User: The target is holo-[acyl-carrier-protein] synthase from Bacillales: MIIGTGIDLIELDRIEKLLYKKKFIERILTKMEQEAFYNKGSEQRKKEFLAGRFAAKEAYAKATGLGIGQYLSWQDIEILNDGTGKPIINVKADHRIHLSITHTKKYAAATVTIESLSG

The starting binder is a nanobody: QVQLVETGGGLVQAGGSLRLSCVASGGTLSTYAMGWFRQAPGKERDFVAGIGKNGLFKYYQDSVKGRFTISRDNAKNTVYLQMNSLKPEDTAVYYCKAASSGSDRGREQPYVWGRGTLVTVSS

Predicted structure:
Amino acid sequence: MIIGTGIDLIELDRIEKLLYKKKFIERILTKMEQEAFYNKGSEQRKKEFLAGRFAAKEAYAKATGLGIGQYLSWQDIEILNDGTGKPIINVKADHRIHLSITHTKKYAAATVTIESLSG
Amino acid sequence: QVQLVETGGGLVQAGGSLRLSCVASGGTLSTYAMGWFRQAPGKERDFVAGIGKNGLFKYYQDSVKGRFTISRDNAKNTVYLQMNSLKPEDTAVYYCKAASSGSDRGREQPYVWGRGTLVTVSS
Repeated sequence: MIIGTGIDLIELDRIEKLLYKKKFIERILTKMEQEAFYNKGSEQRKKEFLAGRFAAKEAYAKATGLGIGQYLSWQDIEILNDGTGKPIINVKADHRIHLSITHTKKYAAATVTIESLSG
Repeated sequence: QVQLVETGGGLVQAGGSLRLSCVASGGTLSTYAMGWFRQAPGKERDFVAGIGKNGLFKYYQDSVKGRFTISRDNAKNTVYLQMNSLKPEDTAVYYCKAASSGSDRGREQPYVWGRGTLVTVSS
């Protein structure tokens, strides 16, 4: 049973202004995500990565209906790649989570669908 | 503005159960994410459980997972916390919280606390 959906869209120009703000990066990304972020080979790839992760975490928070800040933190949501390079959400909740991330020259977008495991 | 009143607290033996209720007035809860927090004497207020606005997504602190169940009835403007297998360390004032389900994108999100209800678990 689908128990929530969320979508988020963010401008890459907004993210570009934040690429070198260490405190922002540390707030939004987990340590494993920061490792992946800093290992990107160009500023363009870093920008796309950060924007994609930001949009994905916002989309997840919208899908839960809890938001970020009051009940969930940015650090409670971790997006890693599986063995094929596909991004997946690693969270404590016992739900099936479907994530998709895309970007253009100007925007990053993410969608999240949460399914109940029991039904 | 929404106002929240918790009820159902009291004294209970270890291993017992209590059901807390949080009733809202002055507005509807249907657009809010709801949560329960607790504050033991001399401690900070800690998260216990949260529930999304449609009642489907639920999130629990590890120490209460499997023992406590959060639920909501938007038609009755009420949120519940069913507390089973209670332990002395569950002794605290329990607070209900209503908050917008938005993010911390730098915008202030409105939220409201209830006044609290005391739960005492004796050994």

Where does it sit?

Model: Its CDRs and nearby framework cover the target's loop around L66, Q70 and Y71, reaching I3, H95 and I114 on one side and R27, F54 and E58 on the other. Numbering runs sequentially along each chain, without an antibody scheme. All structures and binding changes here are computed, and none is confirmed by measurement.

User: What does D104G do in the binder's CDR3?

Model: It is a predicted gain. The aspartate pairs with target R27 and hydrogen-bonds to and rests against W74. Glycine gives this up for a backbone hydrogen bond to target E58. Binder G35 and K53 also gain backbone bonds, while some other contacts lapse, so flexibility may let the nanobody settle differently. This mutant becomes the parent sequence.

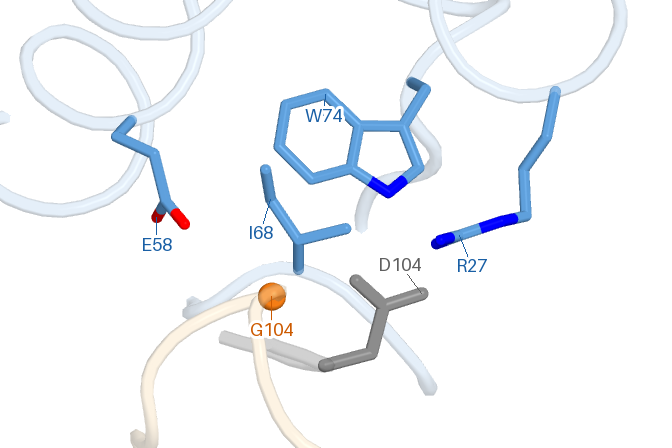
D104G near target R27, E58, I68 and W74, with the old side chain gray, the new one orange and target residues blue. Each close-up shows one of several predicted models, with close polar atoms joined by dashes; some don't hold up in repeat predictions, and the text doesn't count them.

User: And F57S, in CDR2?

Model: This is a far poorer predicted binder. The phenyl ring lies among target T64, L66, A93, H95 and I114, and with serine the complex cannot be placed reliably. A small polar group probably leaves this largely hydrophobic patch unfilled.

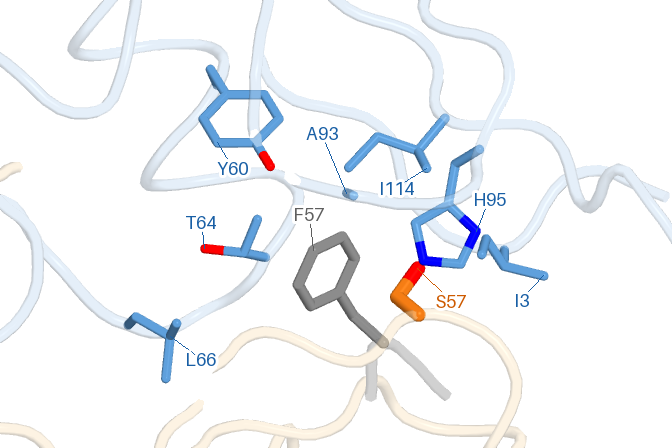
F57S with target T64, L66, H95 and I114.

User: What about G102N, in CDR3?

Model: G102N is superior by the score. Glycine only grazes target G67 and I68, and asparagine makes no lasting contact. Binder G106 gains a backbone hydrogen bond to target R27 as G104 loses its bond to E58, so the benefit may come from loop shape. The parent sequence now carries D104G/G102N.

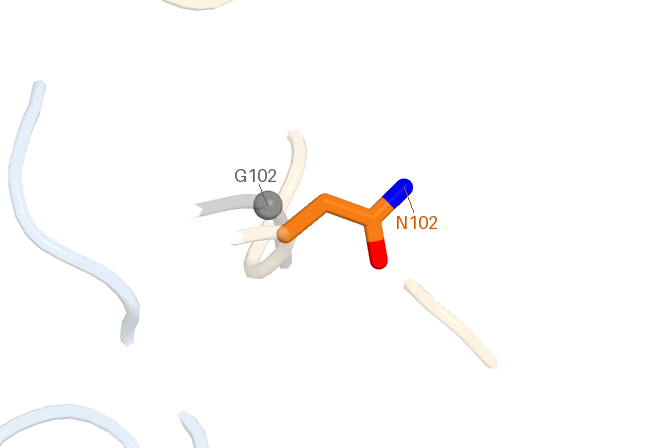
G102N, with no target residue near enough to draw.

User: How does K97L in CDR3 compare?

Model: It is predicted to be tolerated, without improvement, so lysine stays. Leucine loses the hydrogen bond to target Q70 but still lies against Q70 and Y71 and keeps the bond to the Y71 backbone region. Charge seems dispensable, although new contacts from binder Q109 may compensate.

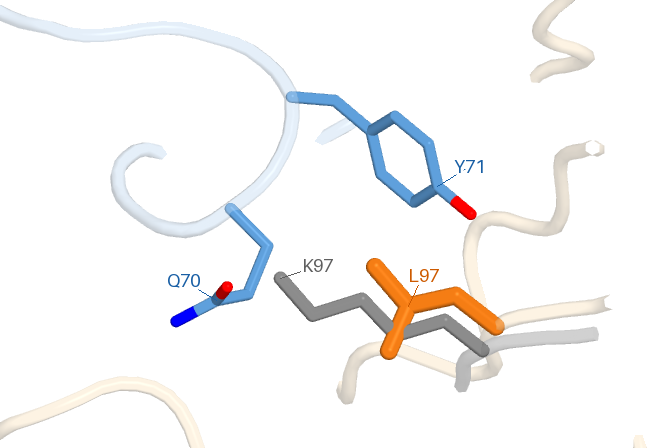
K97L beside target Q70 and Y71.

User: What happens with F57N?

Model: The predicted loss is large. The ring's contacts with target I3, T64, L66, H95 and I114 give way to an uncertain pose. Asparagine is bigger than serine but still polar, which suggests the patch needs hydrophobic bulk.

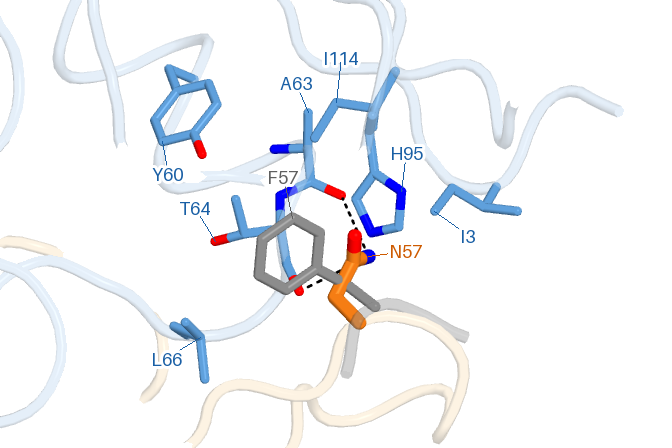
F57N with target I3, T64, L66, H95 and I114.

User: And K97N?

Model: It is far inferior by the score. Asparagine touches and hydrogen-bonds to target Y71 but no longer reaches Q70, which binder A99 also releases. Since leucine is tolerated, a nonpolar stretch of side chain against Q70 appears to be what counts.

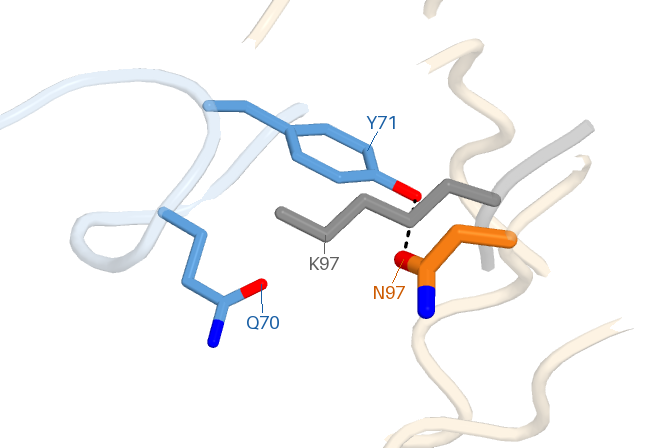
K97N beside target Q70 and Y71.

User: What does Y111L do, late in CDR3?

Model: It is predicted to be severely damaging. Tyrosine rests against target Q70, whereas leucine yields no dependable pose. The flat ring may suit the glutamine or brace CDR3.

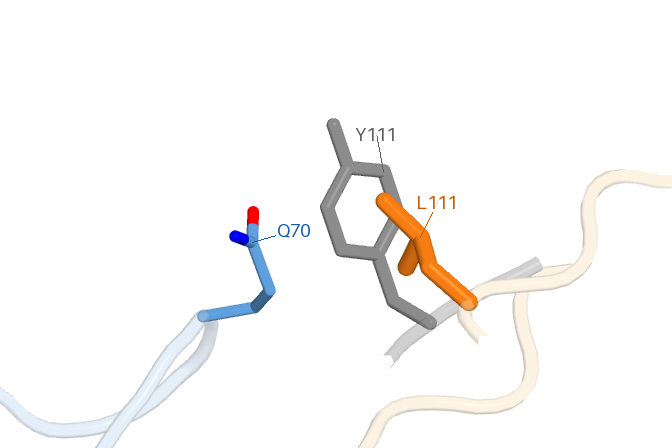
Y111L next to target Q70.

User: How about K58L, in CDR2?

Model: That makes a much poorer predicted binder. Both side chains merely brush target H95, so direct contacts do not explain it. Nearby, binder Y59 loses its hydrogen bond to the target's Y71 backbone, and S101 leaves L66, hinting at an indirect effect.

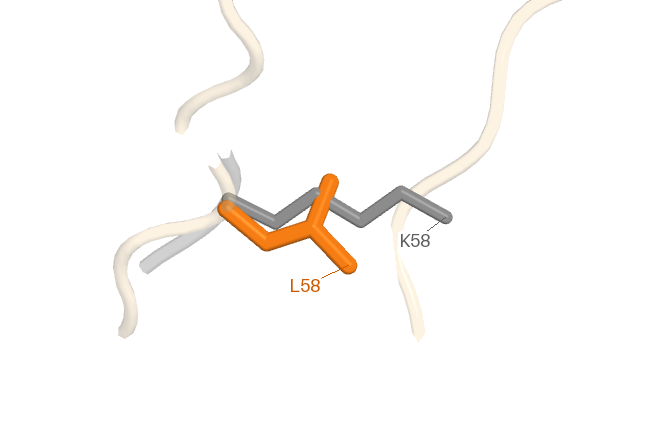
K58L, with no target residue within drawing range.

User: And G52P, in the same loop?

Model: G52P brings a predicted loss. Proline presses on target G65 and L66, which glycine hardly touches, but binder K53 and Y59 lose hydrogen bonds to the target backbone. Despite new contacts elsewhere, the rigid ring probably disturbs the close fit of CDR2.

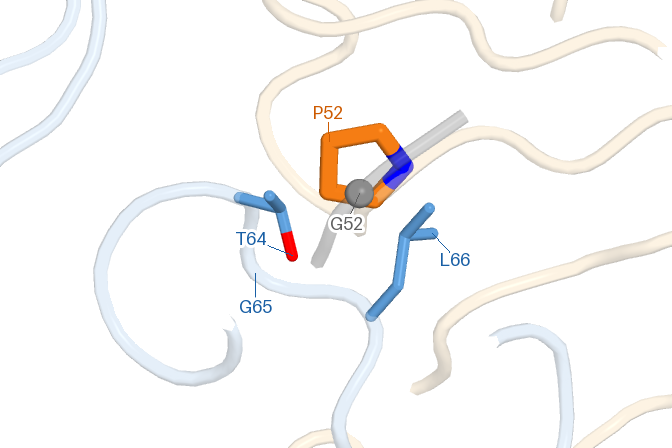
G52P against target T64, G65 and L66.

User: What comes of S103W, in CDR3?

Model: The score is essentially unchanged. Serine's hydrogen bond to target E58 disappears and tryptophan finds no stable partner, while binder Q109 picks up contacts with target L66, G69 and Q70. The loop seems able to rearrange, and the parent sequence stands.

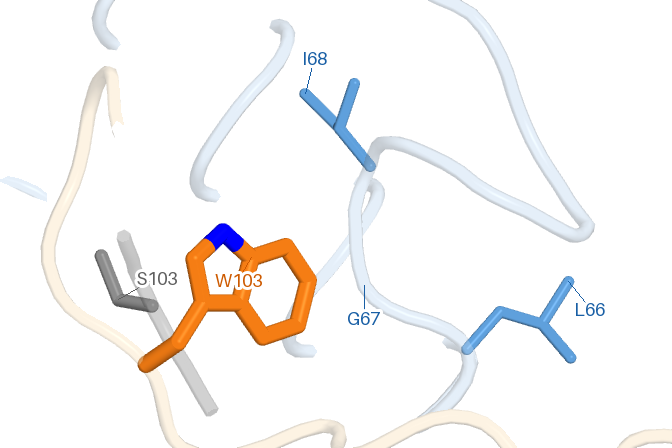
S103W near target L66, G67 and I68, with the old binder overlaid on the new pose.

User: And G106E, further along?

Model: It is predicted to be neutral and is not kept. Glycine's backbone bond to target R27 goes, and glutamate forms no persistent contact. New backbone bonds from binder G104 and R105 to target E58 may offset that.

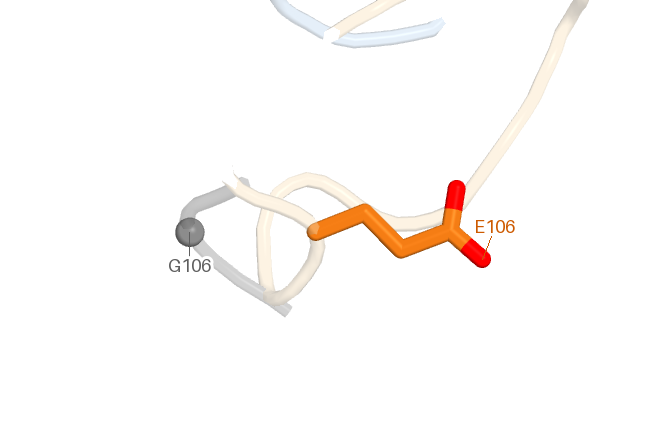
G106E, with the old binder overlaid on the new pose and no target residue close enough to show.

User: What about G35Y, in CDR1?

Model: By the score, it is much inferior. Glycine makes a backbone hydrogen bond with target Y71. Tyrosine instead contacts L66, Q70 and Y71 and bonds to the L66 backbone, but binder A33 and F37 lose their hold on Y71. The new ring probably crowds the space that receives the target's tyrosine.

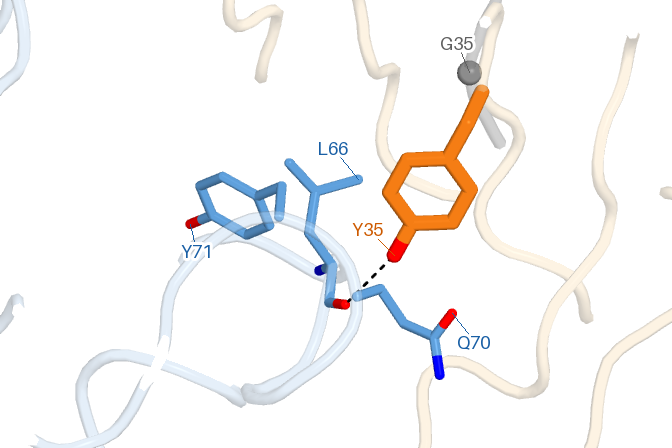
G35Y among target L66, Q70 and Y71.

User: How does Y111V fare?

Model: It gives a large predicted loss. Valine still touches target Q70, and only binder G106's bond to R27 disappears, so contacts explain little. Together with leucine, it suggests that an aliphatic group cannot replace this ring.

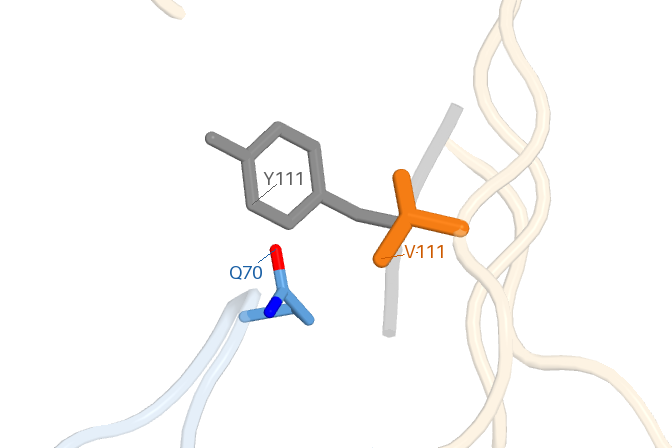
Y111V next to target Q70.

User: What does G52D do?

Model: This mutant is a far poorer predicted binder, with no trustworthy pose. Glycine sits just off target T64, G65 and L66, where a carboxylate would have no positive partner. As with proline, there may simply be too little room.

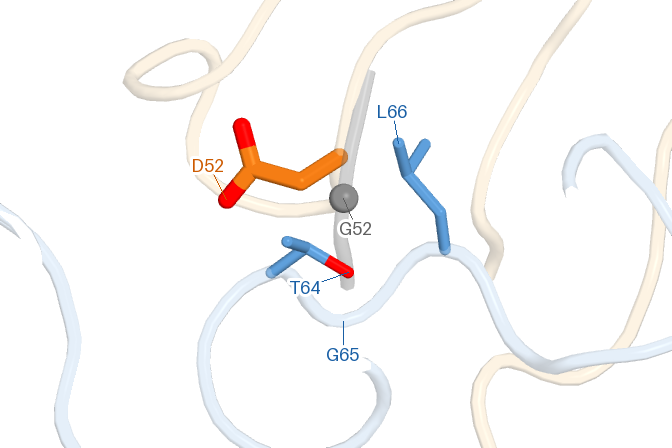
G52D against target T64, G65 and L66.

User: And S100Y, in CDR3?

Model: It is predicted to make no real difference, so serine remains. Either residue only skims target L66, and the added ring apparently finds nothing to grip.

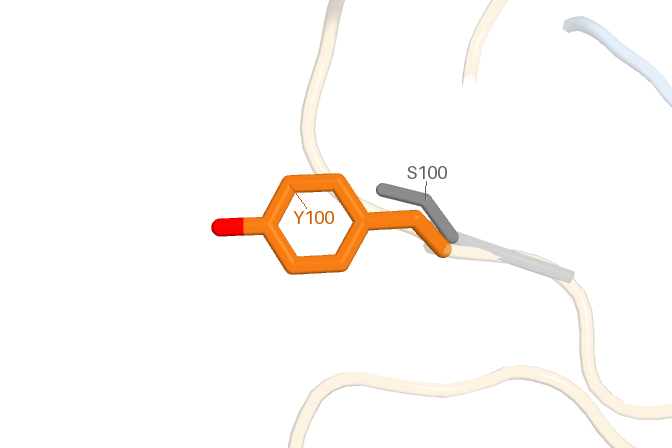
S100Y, with no target residue near enough to appear.

User: What about K58R?

Model: K58R is level with the parent sequence by the score and is not adopted. Arginine, like lysine, scarcely meets target H95. Given the leucine result, a long, positively charged side chain seems preferred, though no direct contact shows why.

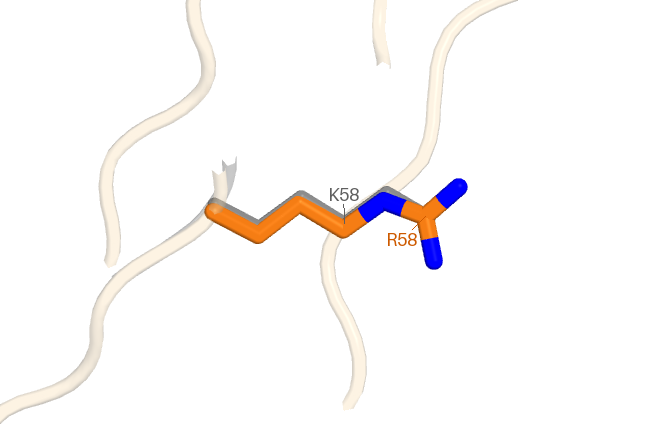
K58R, with no target residue close enough to draw.

User: Which design is best overall?

Model: D104G/G102N is a far better predicted binder than the start, and its interface is modelled with confidence.

Its sequence is: QVQLVETGGGLVQAGGSLRLSCVASGGTLSTYAMGWFRQAPGKERDFVAGIGKNGLFKYYQDSVKGRFTISRDNAKNTVYLQMNSLKPEDTAVYYCKAASSNSGRGREQPYVWGRGTLVTVSS

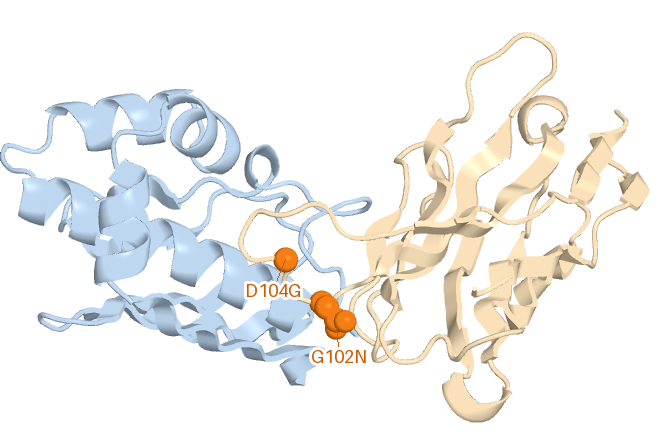
The whole final complex, with the target pale blue, the binder pale orange and side chains that differ from the start as orange spheres.

User: What does this target want from a binder?

Model: The predictions favor a close fit around target L66, Q70 and Y71. Binder A33, F37, F47 and A99 surround Y71, with glycine at 35 leaving room. Target Q70 is best met by tyrosine at binder 111 and by lysine or leucine at 97. The patch of target I3, T64, L66, H95 and I114 calls for hydrophobic bulk, supplied by binder F57. In CDR2, the predictions also favor glycine at 52 and lysine or arginine at 58.

In CDR3, they favor asparagine at 102 and glycine at 104, probably for loop shape, while 100, 103 and 106 accept the larger residues tried without gain. Binder K65 and R105 form salt bridges with target D94 and D8, but their importance is untested.

The changes to avoid, as modelled, are small polar residues at binder 57, asparagine at 97, aliphatic replacements at 111, leucine at 58 and added bulk at 35 or 52.